# Fitting a minibinder to the loops of a STAS/SEC14 domain

The chemical problem at this site was its mixed surface. Greasy and aromatic side chains sat on loops among exposed backbone groups, with acidic residues and a lysine nearby, so a binder had to cover the hydrophobic parts without stranding the polar ones. The target was a STAS/SEC14 domain-containing protein from Hymenobacteraceae, possibly just one domain of it.

Target sequence: MTQEYKNIFGKAFLNVTVDRVNRWVHTDWFGYLTEDNVRTGALAYTEAVRNSGFTCVLNDTSRVVGGWDHSLSWVVNEWSPQAAVAGVEHFALITTPESFAEVTANNFYSSITAFEVQIFDSLGKAQQWLQQYSLRKRILNR

Starting minibinder, 66 residues: NREFTREDIEELLQYLPEDERERFRRKMSQNPKVRELFFQALELARDNGDEEGAREALQKLLRLVQ

Folding the sequences together gives this model.
Amino acid sequence: MTQEYKNIFGKAFLNVTVDRVNRWVHTDWFGYLTEDNVRTGALAYTEAVRNSGFTCVLNDTSRVVGGWDHSLSWVVNEWSPQAAVAGVEHFALITTPESFAEVTANNFYSSITAFEVQIFDSLGKAQQWLQQYSLRKRILNR
Amino acid sequence: NREFTREDIEELLQYLPEDERERFRRKMSQNPKVRELFFQALELARDNGDEEGAREALQKLLRLVQ
């Protein structure tokens, strides 16, 4: 099931897919993102994490235009603790090399402490890393 | 995808009446949210690749920043 979010011009800026085969929330971002877009989208997919019970996020910013530095402080300081409480444990961040969005992503990576983040330049490598955690069963704690 | 240049901004502003162009330049310099919306309008205009799409994006922007 994919939920689409549109900006005020009617263009999709985020697709959220709850991937029950891989057991993660897949977030696919598009275009130039306003601060309001980031806030709305991040809160929305955090609820998808909470409701699914999954602990992995596959966050694809490879088609983002420009940077999202305007949101960095909020994402690190306000959003990330909420996401951790919602259940996020592993967060794969896909970027396009040499993009402005990659600069913001590197700053996010260096600042985040609430859960484990890794940056990838390919969907396949990001998926491979996440599957190590998403497909493992909790045997002894439940 | 690269950040928009001053030249990209000026190209889109050509779709505004002359008296509106300087007003929007001032608003963008004074209000980050107006600048964010202008960048989204630029993106839409670039993606559509035609005059009608650019004009529609600007009309939506004008309503939002009154």

All structures and binding changes here were computed, and none was checked by experiment.

I mark target residues as such throughout, and all others belong to the binder. In the starting model, binder helix 3 laid E36, F39, Q40 and E43 around target Y32, while E43 and D47 formed salt bridges with target K11. Helix 4 helped cover target I8 and F9. In the N-terminal loop, E3 rested on target F100 and F4 on target V65. Each candidate was built from and compared with the current lead, initially this starting design.

## Helix 3 and the target's tyrosine loop

Honestly, the E7A, F39G, Q40N mutant looked like a big step backward in the prediction. It could not be placed reliably on the target. E7, in helix 1, had made no steady contact, but F39 had leaned on target Y32. Q40 had nestled among target N7, F9, Y32 and T34, hydrogen bonding to the target's Y32 backbone and N37. Glycine removes the ring and destabilizes helices, and asparagine shortens the amide's reach, so either could have hurt.

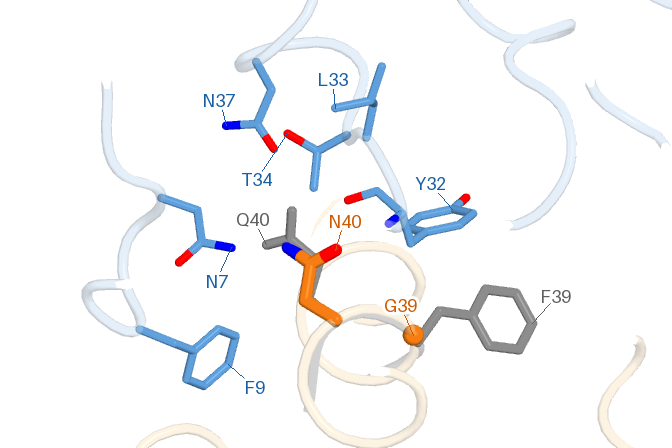
Q40N and F39G overlaid on the earlier pose near target F9, Y32 and N37, with old side chains gray, new ones orange and target residues blue. The close-ups each come from a single predicted structure, whose polar contacts are dashed; the text goes by what most predictions agree on, which may be fewer bonds.

Looking at R2V, E36D and L64I, the predicted binding verdict was unfavorable. Loop position 2 traded a glancing contact with target V65 for one with target F100, and position 64 stayed against target I8. The shorter D36 still touched target Y32 and T34 and gained a hydrogen bond to that tyrosine, but lost target H70 and the bond to the target E35 backbone. Lost reach was a plausible cause, though this candidate did not isolate it.

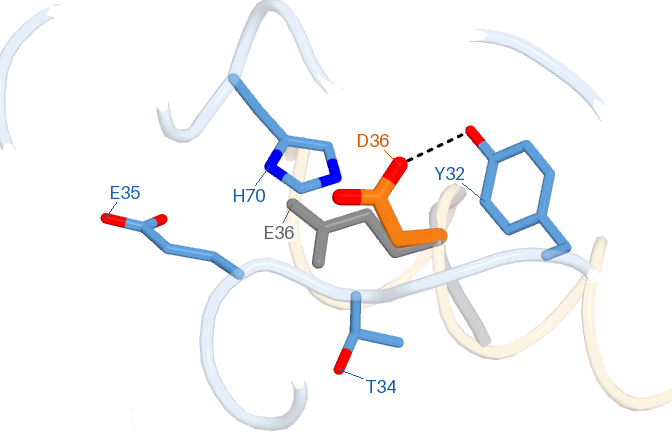
E36D beside target Y32, T34, E35 and H70.

## Around the target's aromatic side chains

L61I in the binder was expected to raise affinity for the target. In helix 4, L61 had only grazed target F9, whereas I61 packed against it. A57 also met that ring while A41 left it, and the K60 hydrogen bond moved from the backbone of target F9 to that of target I8. Isoleucine is the same size as leucine but branches closer to the backbone, so the gain probably came from shape. This became the current lead.

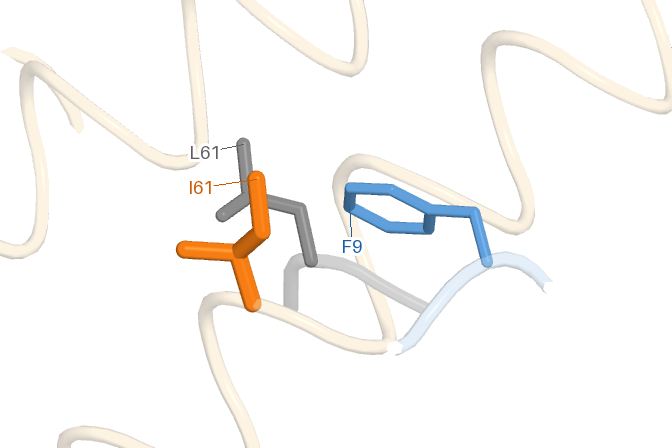
L61I next to target F9.

The computed outcome of R2Y, Q40T and A57V was a large loss of binding. No dependable complex emerged. R2 had merely brushed target F100, but Q40 had made central hydrogen bonds that threonine was probably too short to reproduce. Valine may also have crowded the spot where A57 met target F9.

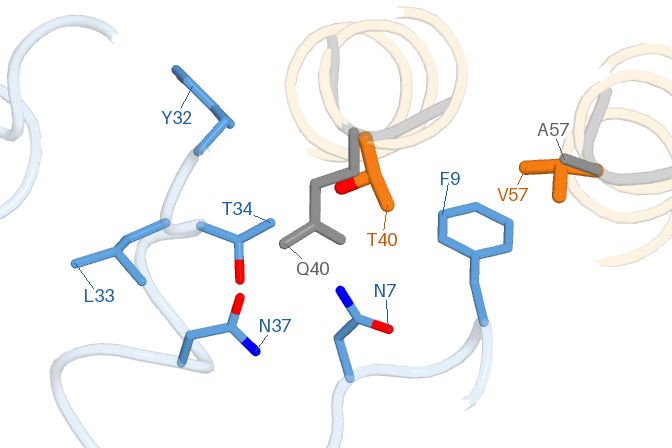
Q40T and A57V superimposed on the earlier pose, with target N7, F9, Y32 and N37.

The binder bearing R2P, F39S and D47N was predicted to stick far worse than the current lead. Its position on the target was unresolved, leaving only the old contacts to reason from. Serine could hardly replace the F39 ring against target Y32, and asparagine lacked the charge that had paired D47 with target K11. Both seemed likelier causes than losing R2's faint touch on target F100.

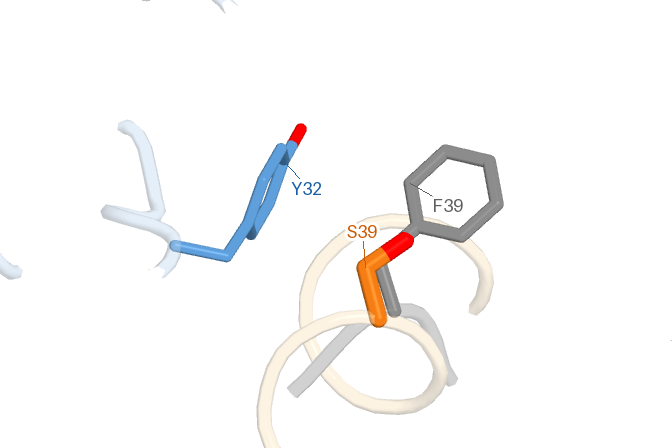
F39S placed on the earlier pose beside target Y32.

## The early turns of helix 3

The E3P, E36Q, F39S mutant honestly looked like a major setback for modelled binding. It gave no trustworthy docking arrangement. Previously, E3 had touched target F100, F39 had covered target Y32, and E36 had sat among target Y32, T34, E35 and H70. Serine at 39 was again a suspect, but with all those contacts disturbed together, the blame could not be assigned.

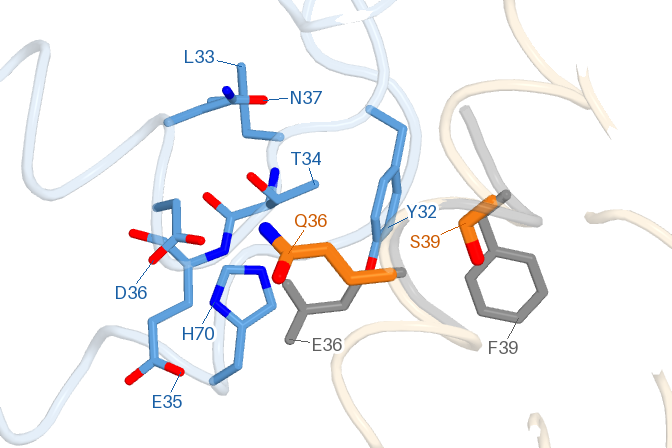
E36Q and F39S overlaid on the earlier pose near target Y32, T34, E35 and H70.

For E36Q alone, the computed verdict was strongly unfavorable. That was surprising, because E36 had hydrogen bonded to the backbone of target E35 while sitting close to its negative charge. Glutamine should have kept the reach and removed the repulsion, yet the binder found no convincing placement. The contacts did not explain this.

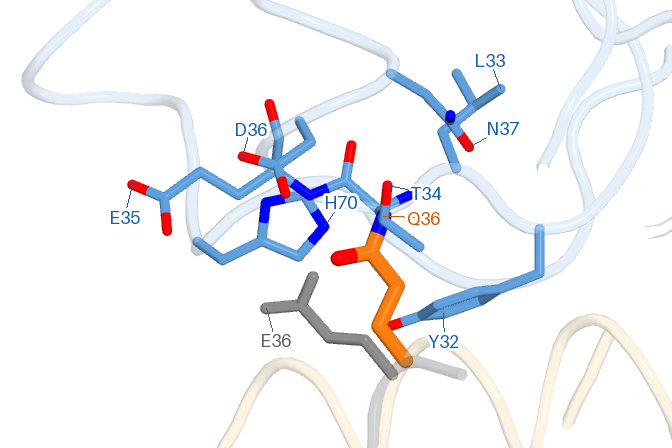
E36Q on the earlier pose, with target Y32, T34, E35 and H70.

L37F was expected to leave affinity about where it was. L37 had rested on target I8. The larger ring kept that contact and reached target T34, while A41 regained target F9. The position apparently had room for a bigger hydrophobic group without rewarding it, and the current lead kept leucine.

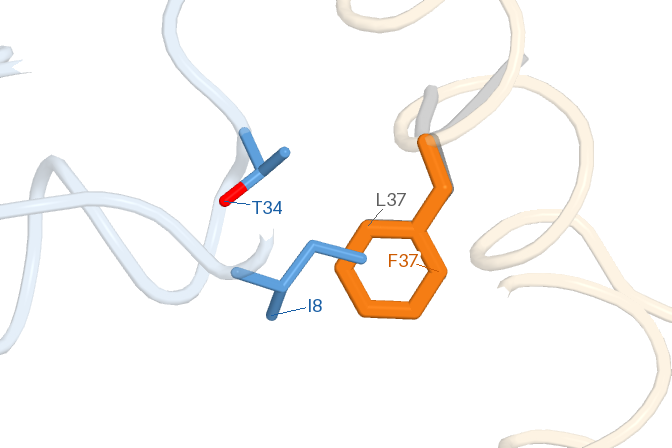
L37F with target I8 and T34.

## Helix 4 and the middle of helix 3

The predicted result of R55V was a severe loss of binding. R55, in helix 4, had no steady target contact and the mutant could not be docked with confidence, so contacts offered no explanation. An indirect effect was possible, since valine is a poorer helix former and the mutation removed a positive charge.

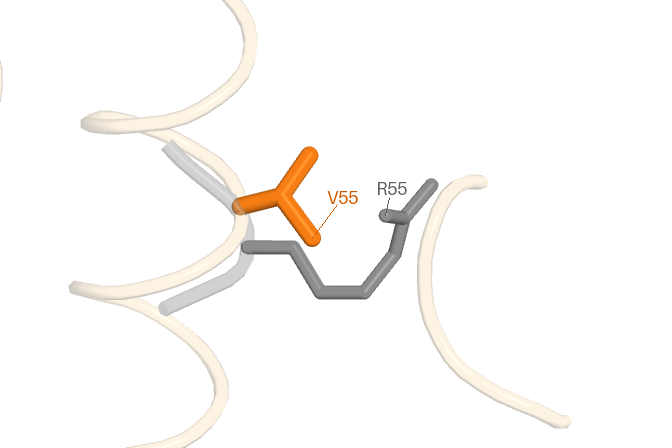
R55V superimposed on the earlier pose, with no target residue close enough to draw.

With F39M, Q40W and E43D, the binder was modelled as holding on much more weakly than the current lead. No reliable bound structure was found. All three original residues had engaged target Y32, F39 through packing and the others with hydrogen bonds to its backbone, and E43 had also touched target G31. Tryptophan was plausibly too bulky for the glutamine's niche, and aspartate may have fallen short of the backbone.

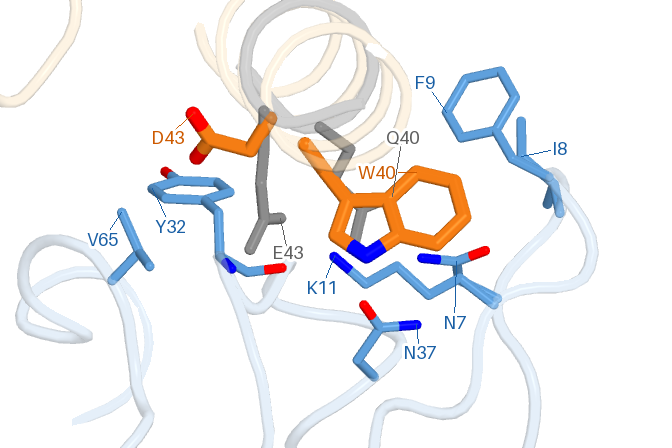
Q40W and E43D laid over the earlier pose near target F9, K11, Y32 and N37.

Frankly, the E3D, F39I, K60I mutant looked like a long step backward in predicted affinity. Its binding mode was uncertain. K60 had both lain against target F9 and hydrogen bonded to the target I8 backbone, and an isoleucine side chain could do only the greasy half of that job. The mutations also took away the aromatic partner of target Y32 and shortened the residue touching target F100.

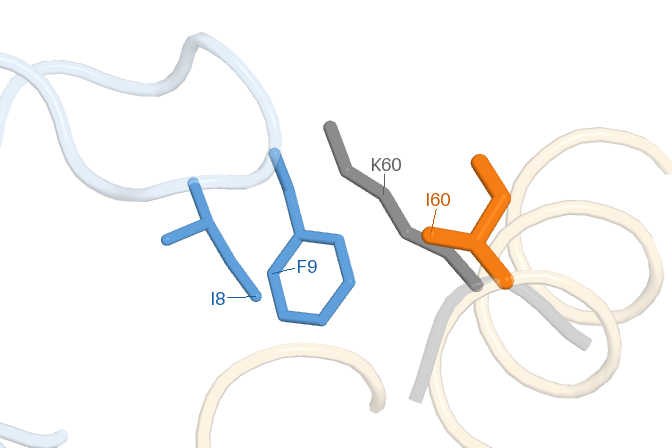
K60I on the earlier pose beside target I8 and F9.

## The acidic edge and the N-terminal loop

Looking at E3M, E36N and A57I, the modelled verdict was heavily unfavorable. The binder moved to a different pose, in which none of the new side chains held a steady target contact. Their predecessors had touched the target at F100, around E35 and at F9, respectively. A shorter residue at 36 or crowding at 57 might have dislodged it.

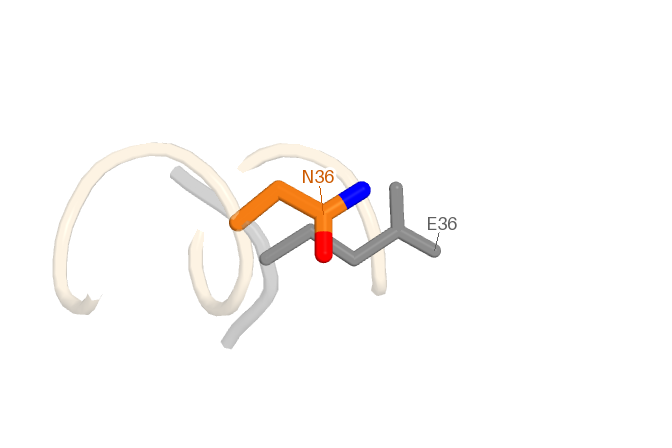
E36N with the old binder laid onto the new pose, where no target residue is near enough to draw.

E36D by itself was expected to lower affinity sharply. As in the earlier combination, aspartate hydrogen bonded to target Y32 and stayed against target T34, but gave up target E35 and H70. A salt bridge between binder K33 and target D36 also disappeared. Since the charge was unchanged, this pointed to side-chain length as important at 36.

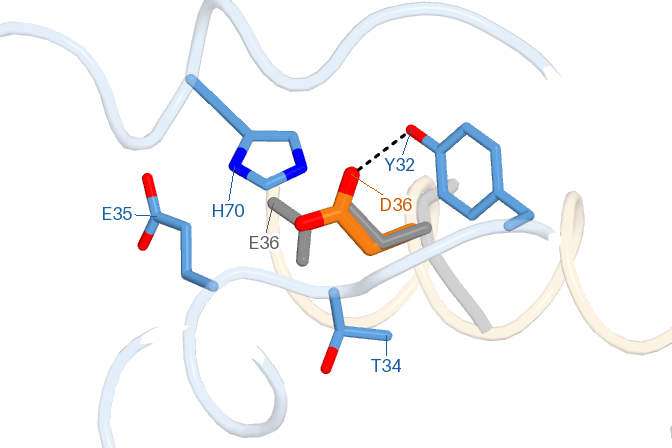
E36D among target Y32, T34, E35 and H70.

The outcome computed for E36R, A57I and K60Q was a steep drop in binding. Arginine might have seemed a natural partner for target E35 and D36, but no credible complex formed. It may have fitted poorly in the glutamate's place. The other mutations both altered residues lying on target F9, however, so this was no clean test of charge reversal.

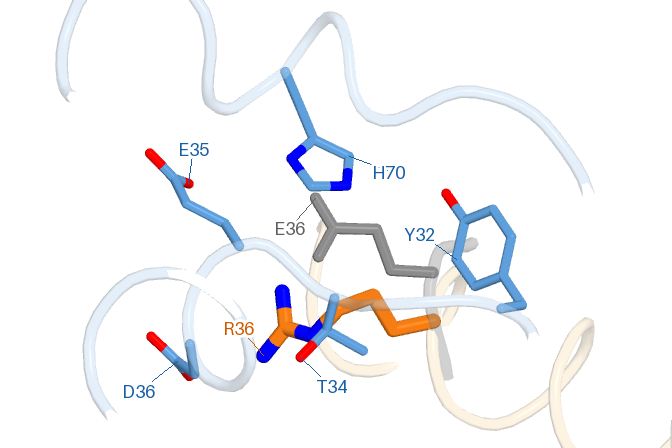
E36R overlaid on the earlier pose near target Y32, E35, D36 and H70.

The binder carrying E3Q, F39N and I61K was predicted to stick much less well than the current lead. It had no well-defined placement. Besides changing the loop contact with target F100, it put polar groups where F39 had met target Y32 and I61 had met target F9. Shielding those groups from water would probably have been costly.

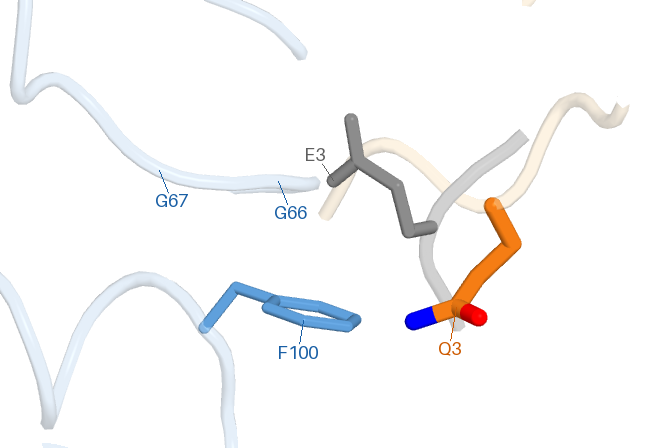
E3Q on the earlier pose with target G66, G67 and F100.

## The flanks of the helical face

Honestly, the P32R, E36Q, N48D mutant looked like a large improvement in predicted binding. Neither P32 nor N48, at opposite ends of helix 3, had made a steady target contact. Now R32 lay against target E35 and formed a salt bridge with it, while D48 paired with target K11. Q36 kept the glutamate's packing and backbone hydrogen bond, and replaced the repulsion from target E35 with a further hydrogen bond. L37 also took over from L44 against target F9.

Because E36Q alone had fared so badly, its effect evidently depended on its companions. The new salt bridges may have held the helix where glutamine could be useful, although their separate contributions were untested. All three mutations were carried into the current lead.

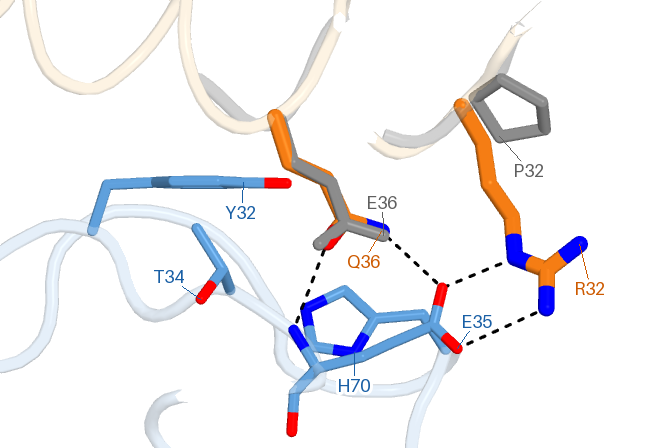
E36Q and P32R beside target Y32, T34, E35 and H70.

For L64M, the predicted verdict was neutral. In the current lead, L64 near the end of helix 4 only skimmed target I8, and the longer, flexible methionine settled against it. Fuller contact at this edge seemed to add little, so leucine stayed.

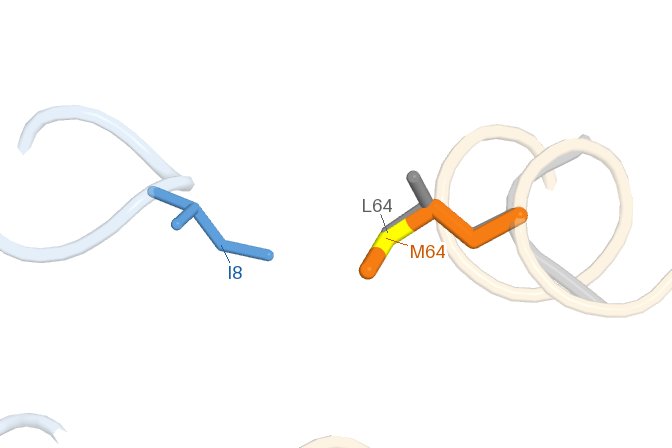
L64M next to target I8.

Q36L, E43Y and D47M together were expected to weaken binding greatly. No bound arrangement could be trusted. Leucine's side chain could not reproduce the Q36 hydrogen bonds to target E35, and tyrosine could not keep the E43 salt bridge to target K11. D47 had by then only brushed target V65, so I suspected the first two mutations more. None was kept.

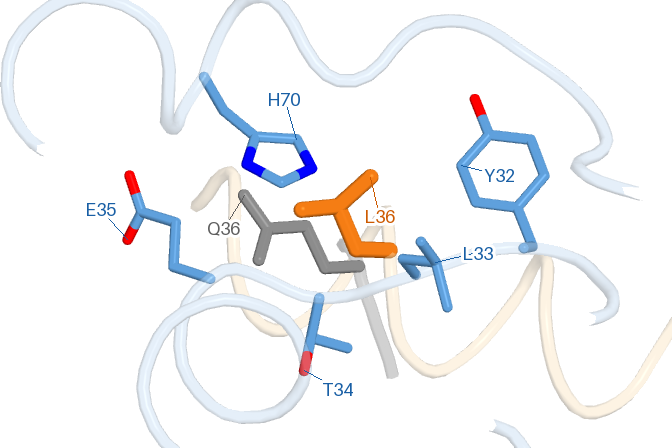
Q36L with target Y32, L33, T34, E35 and H70.

## The whole interface

The best design overall carried L61I, P32R, E36Q and N48D. It was predicted to bind far better than the start, and its interface was modelled with confidence.

Final sequence: NREFTREDIEELLQYLPEDERERFRRKMSQNRKVRQLFFQALELARDDGDEEGAREALQKILRLVQ

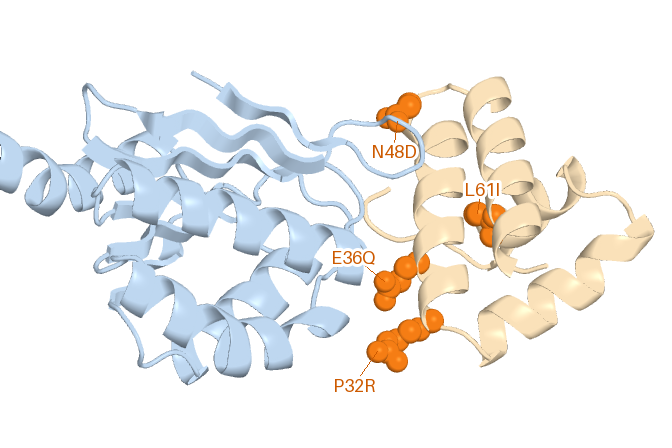
The final complex, with the target pale blue, the binder pale orange and side chains that differ from the start as orange spheres.

The predictions favored a helix with long polar side chains reaching the target backbone: Q36 at target E35, and Q40 and E43 at target Y32. Hydrophobic cover surrounded them, with F39 and F4 on target Y32, L37 on target I8 and F9, and a small A57, a branched I61 and the stem of K60 on target F9. Complementary charges flanked this core, with R32 facing target E35, and E43 and D48 facing target K11.

The clearest things to avoid were shortening residue 36, introducing Q36 without its charged companions, and putting valine at 55. Every candidate that replaced F39 or Q40, or enlarged A57, also fared badly, though always alongside other mutations. Larger or longer hydrophobic residues at 37 and 64 were tolerated but brought no predicted gain.